Designing a minibinder for a Segatella copri acyltransferase

Target acyltransferase sequence: MNRWLSSKLVRPKLLKLAGIKMGQDIHIGANVTFDTINHKLFEIGSHVTITMNTVLLTHYLKPHEDGNLSWHVGNLKIGNHVFIGANTVIARPVTIGNNVVIAAGSVVTHDIPDNCLVGGCKGNKRV

Starting minibinder sequence: EEKIEMSEKEFKKLRKINNKAEKVAIKYLNGEPITIEELEELIATMLNIMEKMVNAKVETEKEEKILDKMKASNTKILMKLLDLLDEKEAQ

Here is the predicted structure of the unmutated complex.
């Protein structure tokens, strides 16, 4: 009987075992979705919290200048000291820097530089 | 990070064990009743299987591709079981 399971701590251990590169002190909440195409596309630093119902995607459909469509697959990188609020969607493979807070309910579509507080419906710095 | 050599016969046995565990997990994920204690035991069992798969060194590229798919599938199911555990503990 394994009555001491803490889902917040088991989740990062499982995901690291599955191939996600991770640092230390990682907490992952319930119903967090990592795009399952290739876990090795994810890299997460240290002191990172990803709260419940967050979706992290490493691919999206990309239109080209010639009018054709193709799937773009890329790396999703998260730096150190990052807090991702509940119900966030990281909608593209992006790089999130260090010391970043992403407010709950955000949709992130572009890289986020270091030392940012990001909120609202876009992945941009709050004004 | 020591890999354990795995013969074709040993790999087939691991696949069978993993497939059986995933089938059981899917039944509970689809709504069949399970207690918290039973769910914790299932999670522990599947984590043990996952650890064996990660530490395995298989002989062929075909086996390697199959193993990668097994790891991805097991991870997806385990994440859902952990979510179910959170739901039950919150009640």
């Amino acid at each position: 009987m394994n009555r001491w399971l803490s889902s917040k701590l088991v989740r990062p251990k499982l995901l690291k075992l599955a191939g996600i590169k991770m640092g230390q002190d990682i907490h992952i909440g319930a119903n967090v979705t990592f795009d399952t195409i290739n876990h090795k596309l994810f890299e997460i630093g240290s002191h990172v919290t990803i709260t419940m119902n967050t979706v992290l995607l490493t691919h999206y459909l990309k239109p080209h200048e010639d009018g054709n469509l193709s799937w773009h697959v890329g790396n999703l990188k998260i730096g150190n000291h990052v807090f991702i609020g509940a119900n966030t969607v990281i909608a593209r493979p992006v790089t999130i820097g260090n010391n970043v807070v992403i407010a709950a309910g955000s949709v992130v579509t572009h890289d986020i530089p270091d030392n940012c507080l990001v909120g609202g419906c876009k992945g941009n710095k709050r004004v | 990070e020591e890999k354990i050599e795995m013969s074709e016969k040993e790999f087939k046995k691991l696949r069978k064990i993993n497939n059986k565990a995933e089938k059981v997990a899917i039944k509970y994920l689809n709504g069949e009743p399970i207690t918290i204690e039973e769910l914790e035991e299932l999670i522990a069992t599947m984590l043990n299987i996952m650890e064996k798969m990660v530490n395995a060194k298989v002989e062929t590229e075909k086996e390697e591709k199959i193993l990668d798919k097994m790891k991805a599938s097991n991870t997806k199911i385990l994440m859902k079981l952990l979510d179910l555990l959170d739901e039950k503990e919150a009640q």

All structures and binding effects here are computational predictions, not experimental measurements.

1. What happens when the binder takes Glu40→Lys in helix 2 and Leu82→Phe in helix 3? The pair is predicted to destabilize the complex greatly, so the starting sequence remains the working design. Glu40 rests against target Leu5, and Leu82 against target Ser7, Val10 and Arg11. The mutant cannot be placed reliably; an aromatic ring may be too bulky at 82, but neither mutation is isolated.

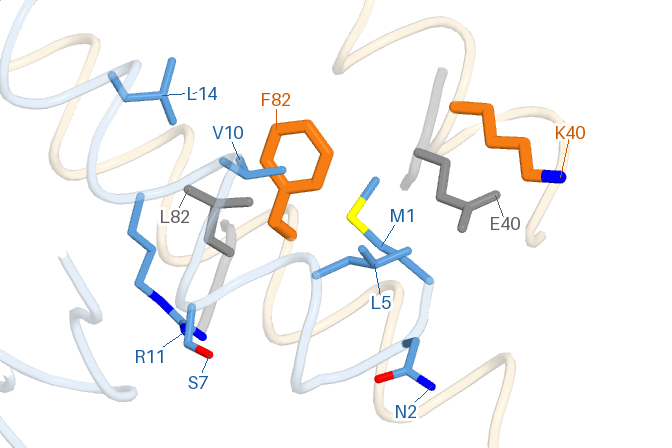
Leu82→Phe and Glu40→Lys near target Leu5, Ser7, Val10 and Arg11, with old side chains gray, new ones orange and target residues blue. These views use one predicted model apiece and draw its polar contacts as dashes; the description keeps to bonds found in a majority of the models.

2. How do Met79→Tyr and Asp83→Pro, both in helix 3, fare? Strong destabilization is predicted. Met79 lies against target Arg11, Leu14 and Leu15, whereas tyrosine keeps only Leu14. Proline gives up Asp83's salt bridge to target Arg11 and hydrogen bond to the Asn31 backbone, and may distort the helix. The binder shifts, and new contacts with target Lys13 evidently do not compensate.

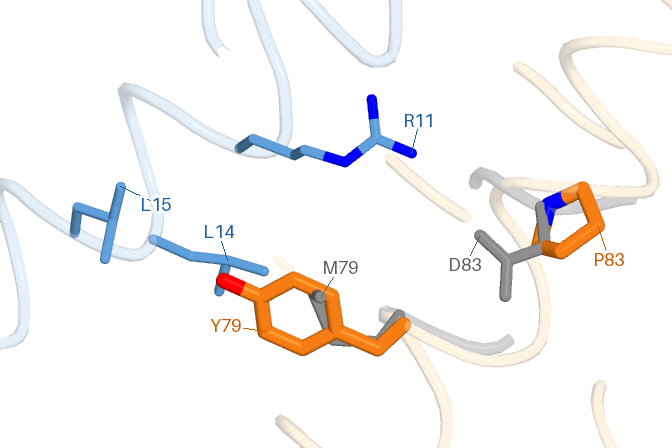
Met79→Tyr and Asp83→Pro beside target Arg11, Leu14 and Leu15, with the old binder overlaid on the new pose.

3. What if Glu40→Lys is paired with Val54→Met, further along helix 2? This mutant is predicted to destabilize the complex severely. Compact Val54 sits against target Leu17, where methionine might be too long, but no dependable pose emerges to show which mutation matters.

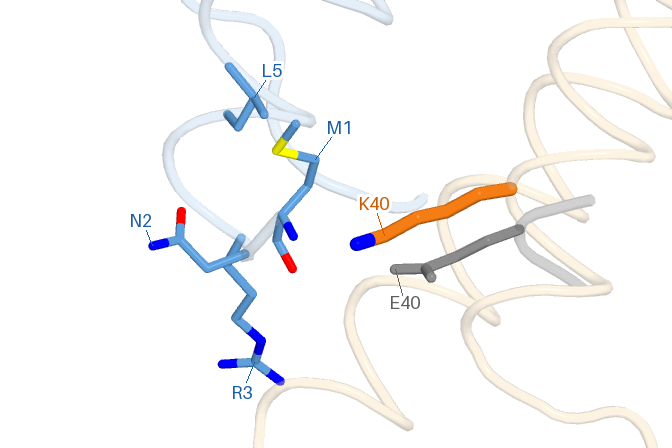
Glu40→Lys near target Met1, Asn2, Arg3 and Leu5.

4. What comes of Glu37→Leu in helix 2 with Asp86→Lys in helix 3? The complex is predicted to be far less stable. Glu37 touches target Met1, while Asp86 hydrogen-bonds to target Ser7 and forms a salt bridge with Arg11. The mutant's placement is uncertain, though lysine would plausibly repel that arginine.

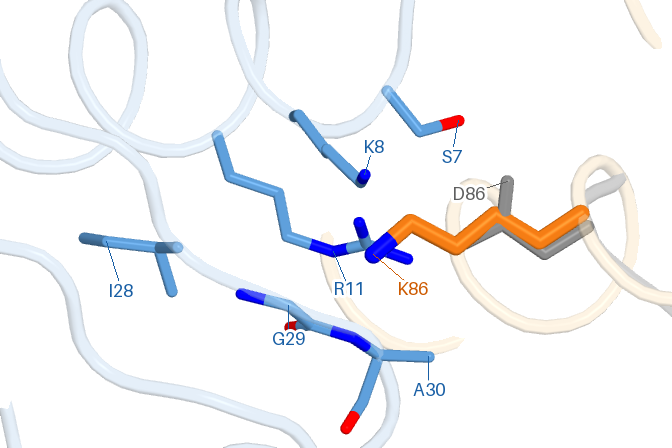
Asp86→Lys near target Ser7, Lys8 and Arg11, with the mutant overlaid on the earlier pose.

5. Where do Glu40→Ala and Leu82→Arg lead? They are predicted to destabilize the complex sharply, and no convincing pose results. Alanine offers target Leu5 less surface, while arginine would bring positive charge to a site lined by target Val10 and Arg11. Either could contribute.

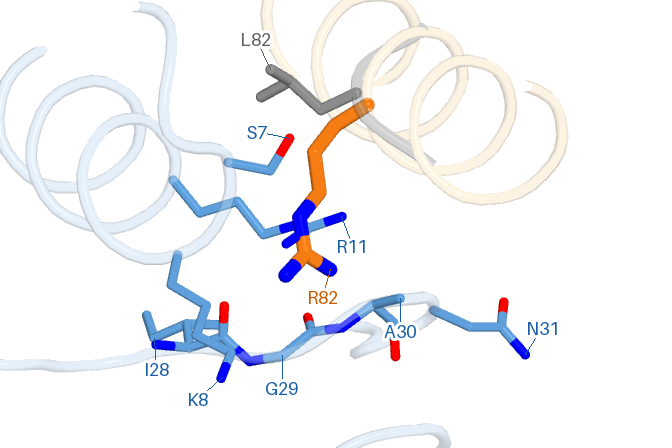
Leu82→Arg near target Ser7, Lys8 and Arg11, with the mutant overlaid on the earlier pose.

6. How does the complex respond to Ala44→Lys in helix 2 plus Asp83→Gln? A large destabilization is predicted. Ala44 has no consistent target contact, and lysine only grazes target Trp4. Neutral Gln83 touches target Asn31 but loses the backbone hydrogen bond, the Ala30 contact and the Arg11 salt bridge. Those losses probably outweigh a new salt bridge between binder Glu51 and target Lys13.

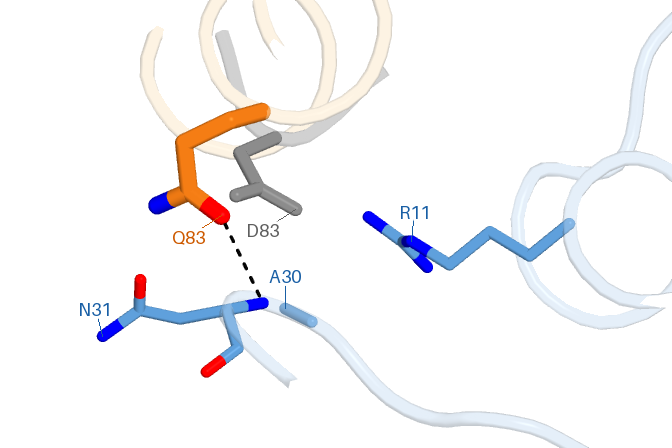
Asp83→Gln beside target Arg11, Ala30 and Asn31.

7. What about Glu40→Ser with Ile43→Lys, one helical turn apart? Together they are predicted to destabilize the complex heavily. Both original residues pack against target Leu5, and neither replacement does. Ser40 brushes target Arg3, while Lys43 hydrogen-bonds to the backbone of target Asn2, which binder Ala44 now touches too. These contacts seem a poor trade for covering a hydrophobic leucine.

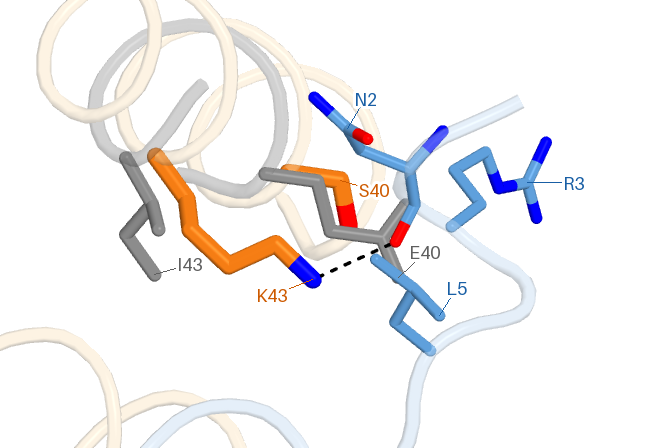
Glu40→Ser and Ile43→Lys near target Asn2, Arg3 and Leu5.

8. What does Thr75→Val do alone in helix 3? Predicted stability is essentially unchanged, and the mutation is not kept. Threonine contacts target Leu14, Ala18 and His39; similarly shaped valine retains Leu14 and His39. The hydroxyl therefore appears dispensable.

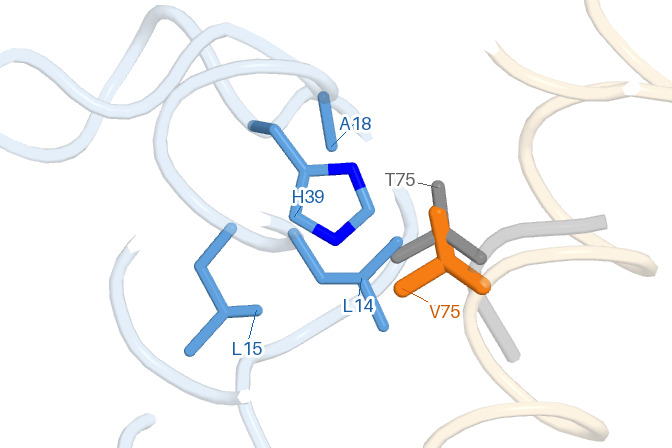
Thr75→Val among target Leu14, Leu15, Ala18 and His39.

9. What follows from Lys71→Ile, a turn earlier in that helix? It is predicted to stabilize the complex, and this mutant becomes the working design. Lysine makes no lasting target contact, while isoleucine just reaches target Ala18. A nonpolar residue may suit this hydrophobic edge, but the contacts hardly explain the gain: binder Met50 loses target Ala18, and binder Thr75 loses target Leu14.

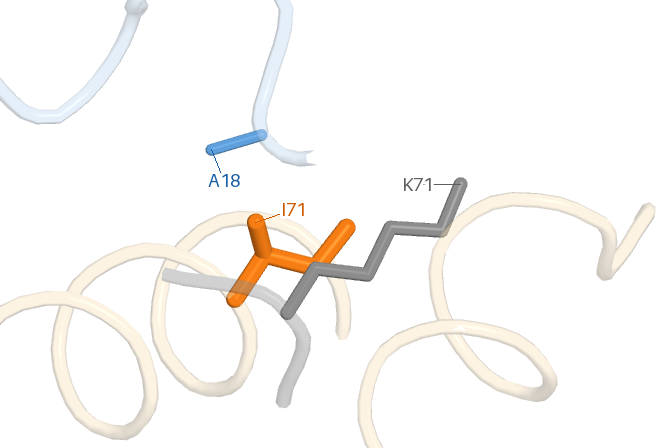
Lys71→Ile beside target Ala18.

10. How do Ile71→Val and Leu78→Tyr affect this working design? The prediction is a severe destabilization. Valine shortens a side chain already at the limit of reaching target Ala18, and tyrosine puts a large, polar-tipped ring where Leu78 meets target Leu14. Without a trustworthy pose, crowding remains a guess.

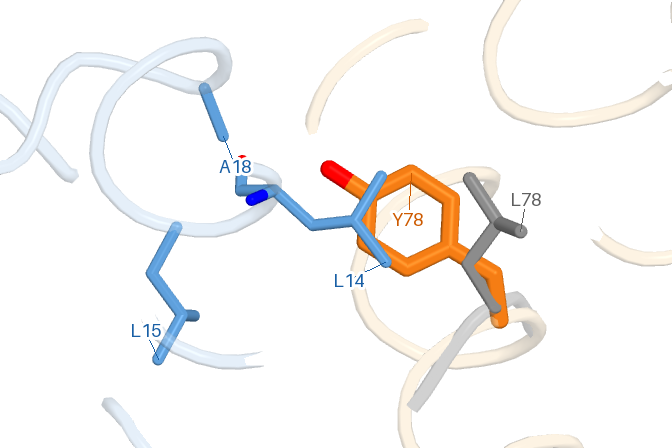
Leu78→Tyr near target Leu14, Leu15 and Ala18.

11. What happens when Glu40→Lys accompanies Lys57→Glu, in a binder loop? The pair is predicted to stabilize the complex, and both join Ile71 in the working design. Lys40 preserves the packing against target Leu5 and adds a hydrogen bond to the backbone of target Arg3. Position 57 has no persistent target contact either way. The new bond is a plausible cause, though Glu57 could help through overall charge. The earlier Lys40 mutants may have suffered from their partner mutations, but they also lacked Ile71.

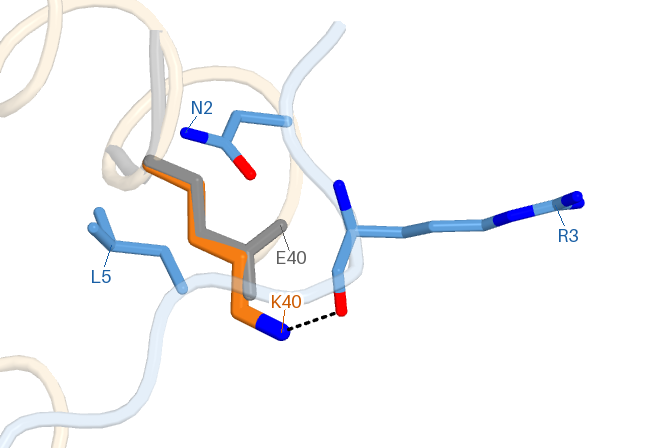
Glu40→Lys beside target Asn2, Arg3 and Leu5.

12. What is the effect of Glu5→Lys in a loop and Val24→Ile in helix 1? They are predicted to leave stability about where it was, and neither is carried forward. Neither binder position steadily engages the target before or after, which probably explains the indifference.

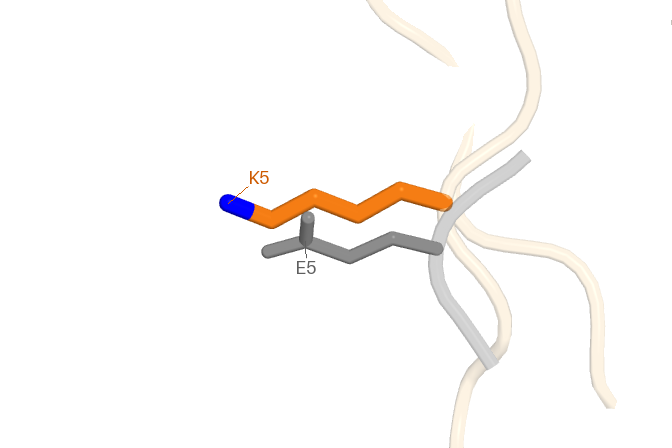
Glu5→Lys, with no target residue close enough to draw.

13. How does helix 3 respond to Thr75→Leu with Leu78→Glu? This mutant is predicted to destabilize the complex. Leu75 adds target Leu15 to its contacts with Leu14, Ala18 and His39. Glu78 still meets target Leu14, but sets a charge against a greasy side chain, a likely cost. Binder Lys40 also loses its hydrogen bond to target Arg3.

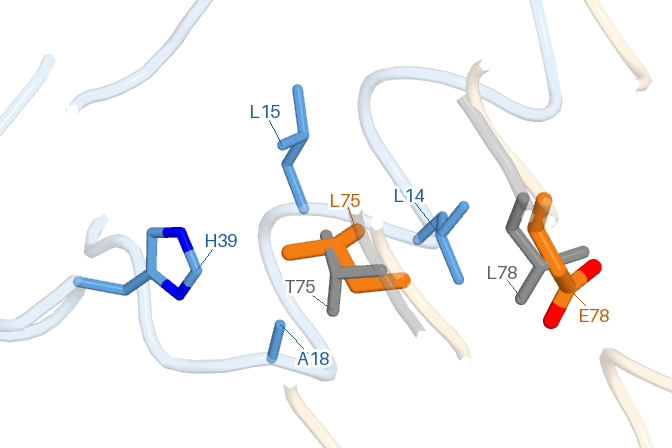
Thr75→Leu and Leu78→Glu near target Leu14, Leu15, Ala18 and His39.

14. What does Asp86→Ser do by itself? It is predicted to destabilize the complex greatly. Serine hydrogen-bonds to both target Ser7 and Arg11, but cannot reproduce aspartate's salt bridge, and binder Lys40 loses its bond to target Arg3. This single mutation suggests that hydrogen bonding alone cannot replace the negative charge.

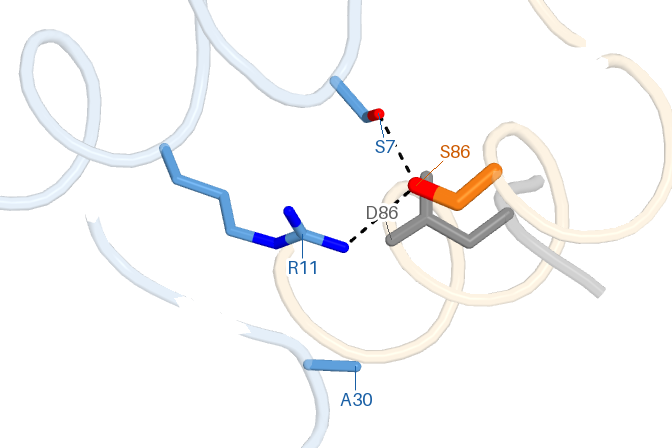
Asp86→Ser beside target Ser7, Arg11 and Ala30.

15. What results from Glu37→Lys with Leu82→Met? Predicted stability falls steeply. Lys37 lets go of target Met1, while Met82 keeps target Val10 and Arg11 but exchanges Ser7 for Leu14. The bond from binder Lys40 to target Arg3 disappears too. Either the charge reversal or the altered packing could be responsible.

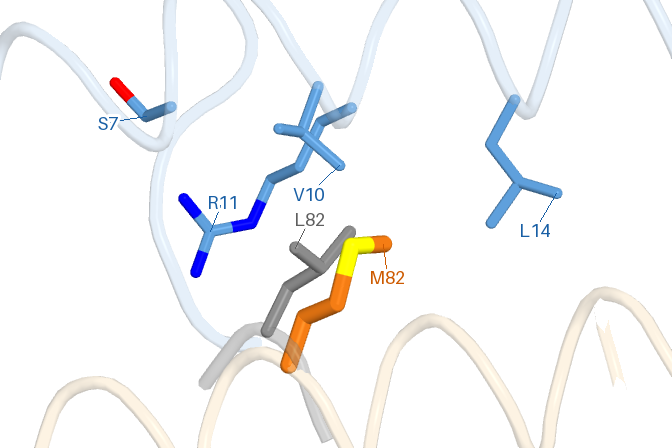
Leu82→Met among target Ser7, Val10, Arg11 and Leu14.

16. And Asp86→Leu alone? The complex is predicted to be strongly destabilized, with no reliable pose. Leucine approximates aspartate's shape, but its side chain can neither hydrogen-bond to target Ser7 nor pair with Arg11. Like the serine and lysine mutants, it points to a need for negative charge.

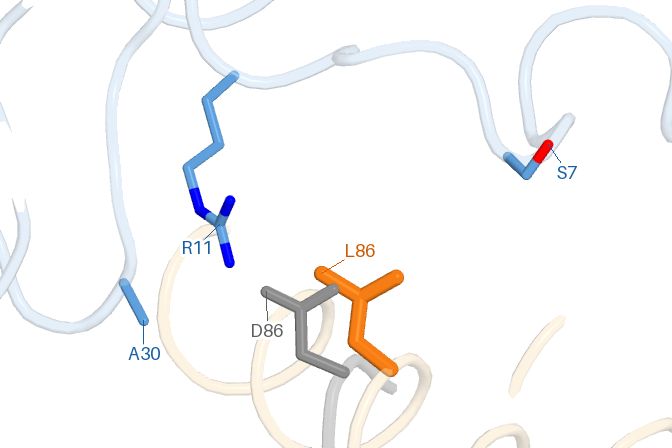
Asp86→Leu near target Ser7, Arg11 and Ala30.

17. What does Glu37→Gln bring? No appreciable change in stability is predicted, and Glu37 stays. Glutamine keeps glutamate's length without its charge and touches target Met1 more lightly, so an acid seems unnecessary here.

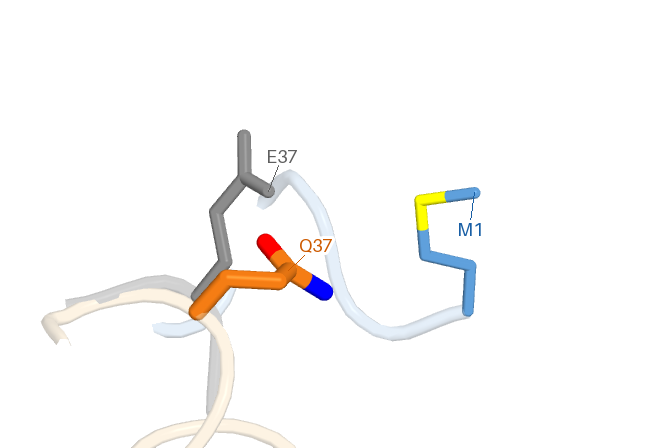
Glu37→Gln beside target Met1.

The best design overall is mutant 11, carrying Glu40→Lys, Lys57→Glu and Lys71→Ile. It is predicted to form a much more stable complex than the starting design, with a confidently modelled interface.

Final sequence: EEKIEMSEKEFKKLRKINNKAEKVAIKYLNGEPITIEELKELIATMLNIMEKMVNAEVETEKEEKILDKMIASNTKILMKLLDLLDEKEAQ

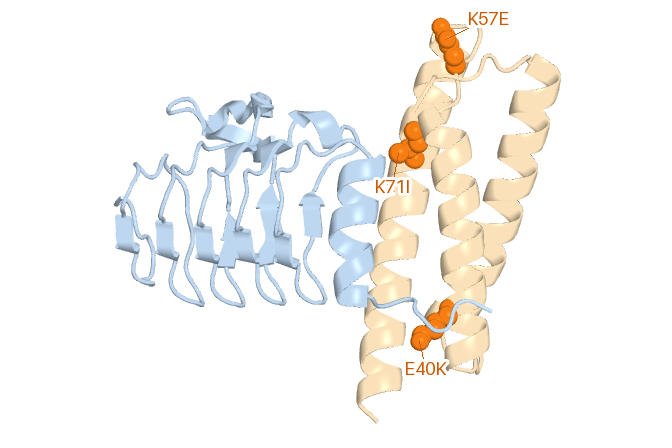
The whole final complex, with the target pale blue, the binder pale orange and side chains that differ from the start as orange spheres.

The predictions favor a binder that covers the target's hydrophobic stretch with helices 2 and 3. Binder Ile43 meets target Leu5, Leu47 and Leu82 meet Val10, Met50 and Val54 meet Leu17, and Met50, Leu78 and Met79 gather around Leu14. Aliphatic side chains suit this surface, as isoleucine suits the edge at 71, while 75 accepts threonine or valine. Mutants with aromatics at 78, 79 or 82, or charges at 43, 78 or 82, all fare worse, although each carries a second mutation.

The predictions also favor two acids, binder Asp83 and Asp86, facing target Arg11 and hydrogen-bonding to the Asn31 backbone and Ser7 respectively. The evidence is clearest at 86, where neutral replacements are best avoided. Near the start of the target chain, lysine at binder position 40, tested with Glu57 and Ile71, suits a site where it can both cover Leu5 and reach the Arg3 backbone, while position 37 takes either glutamate or glutamine.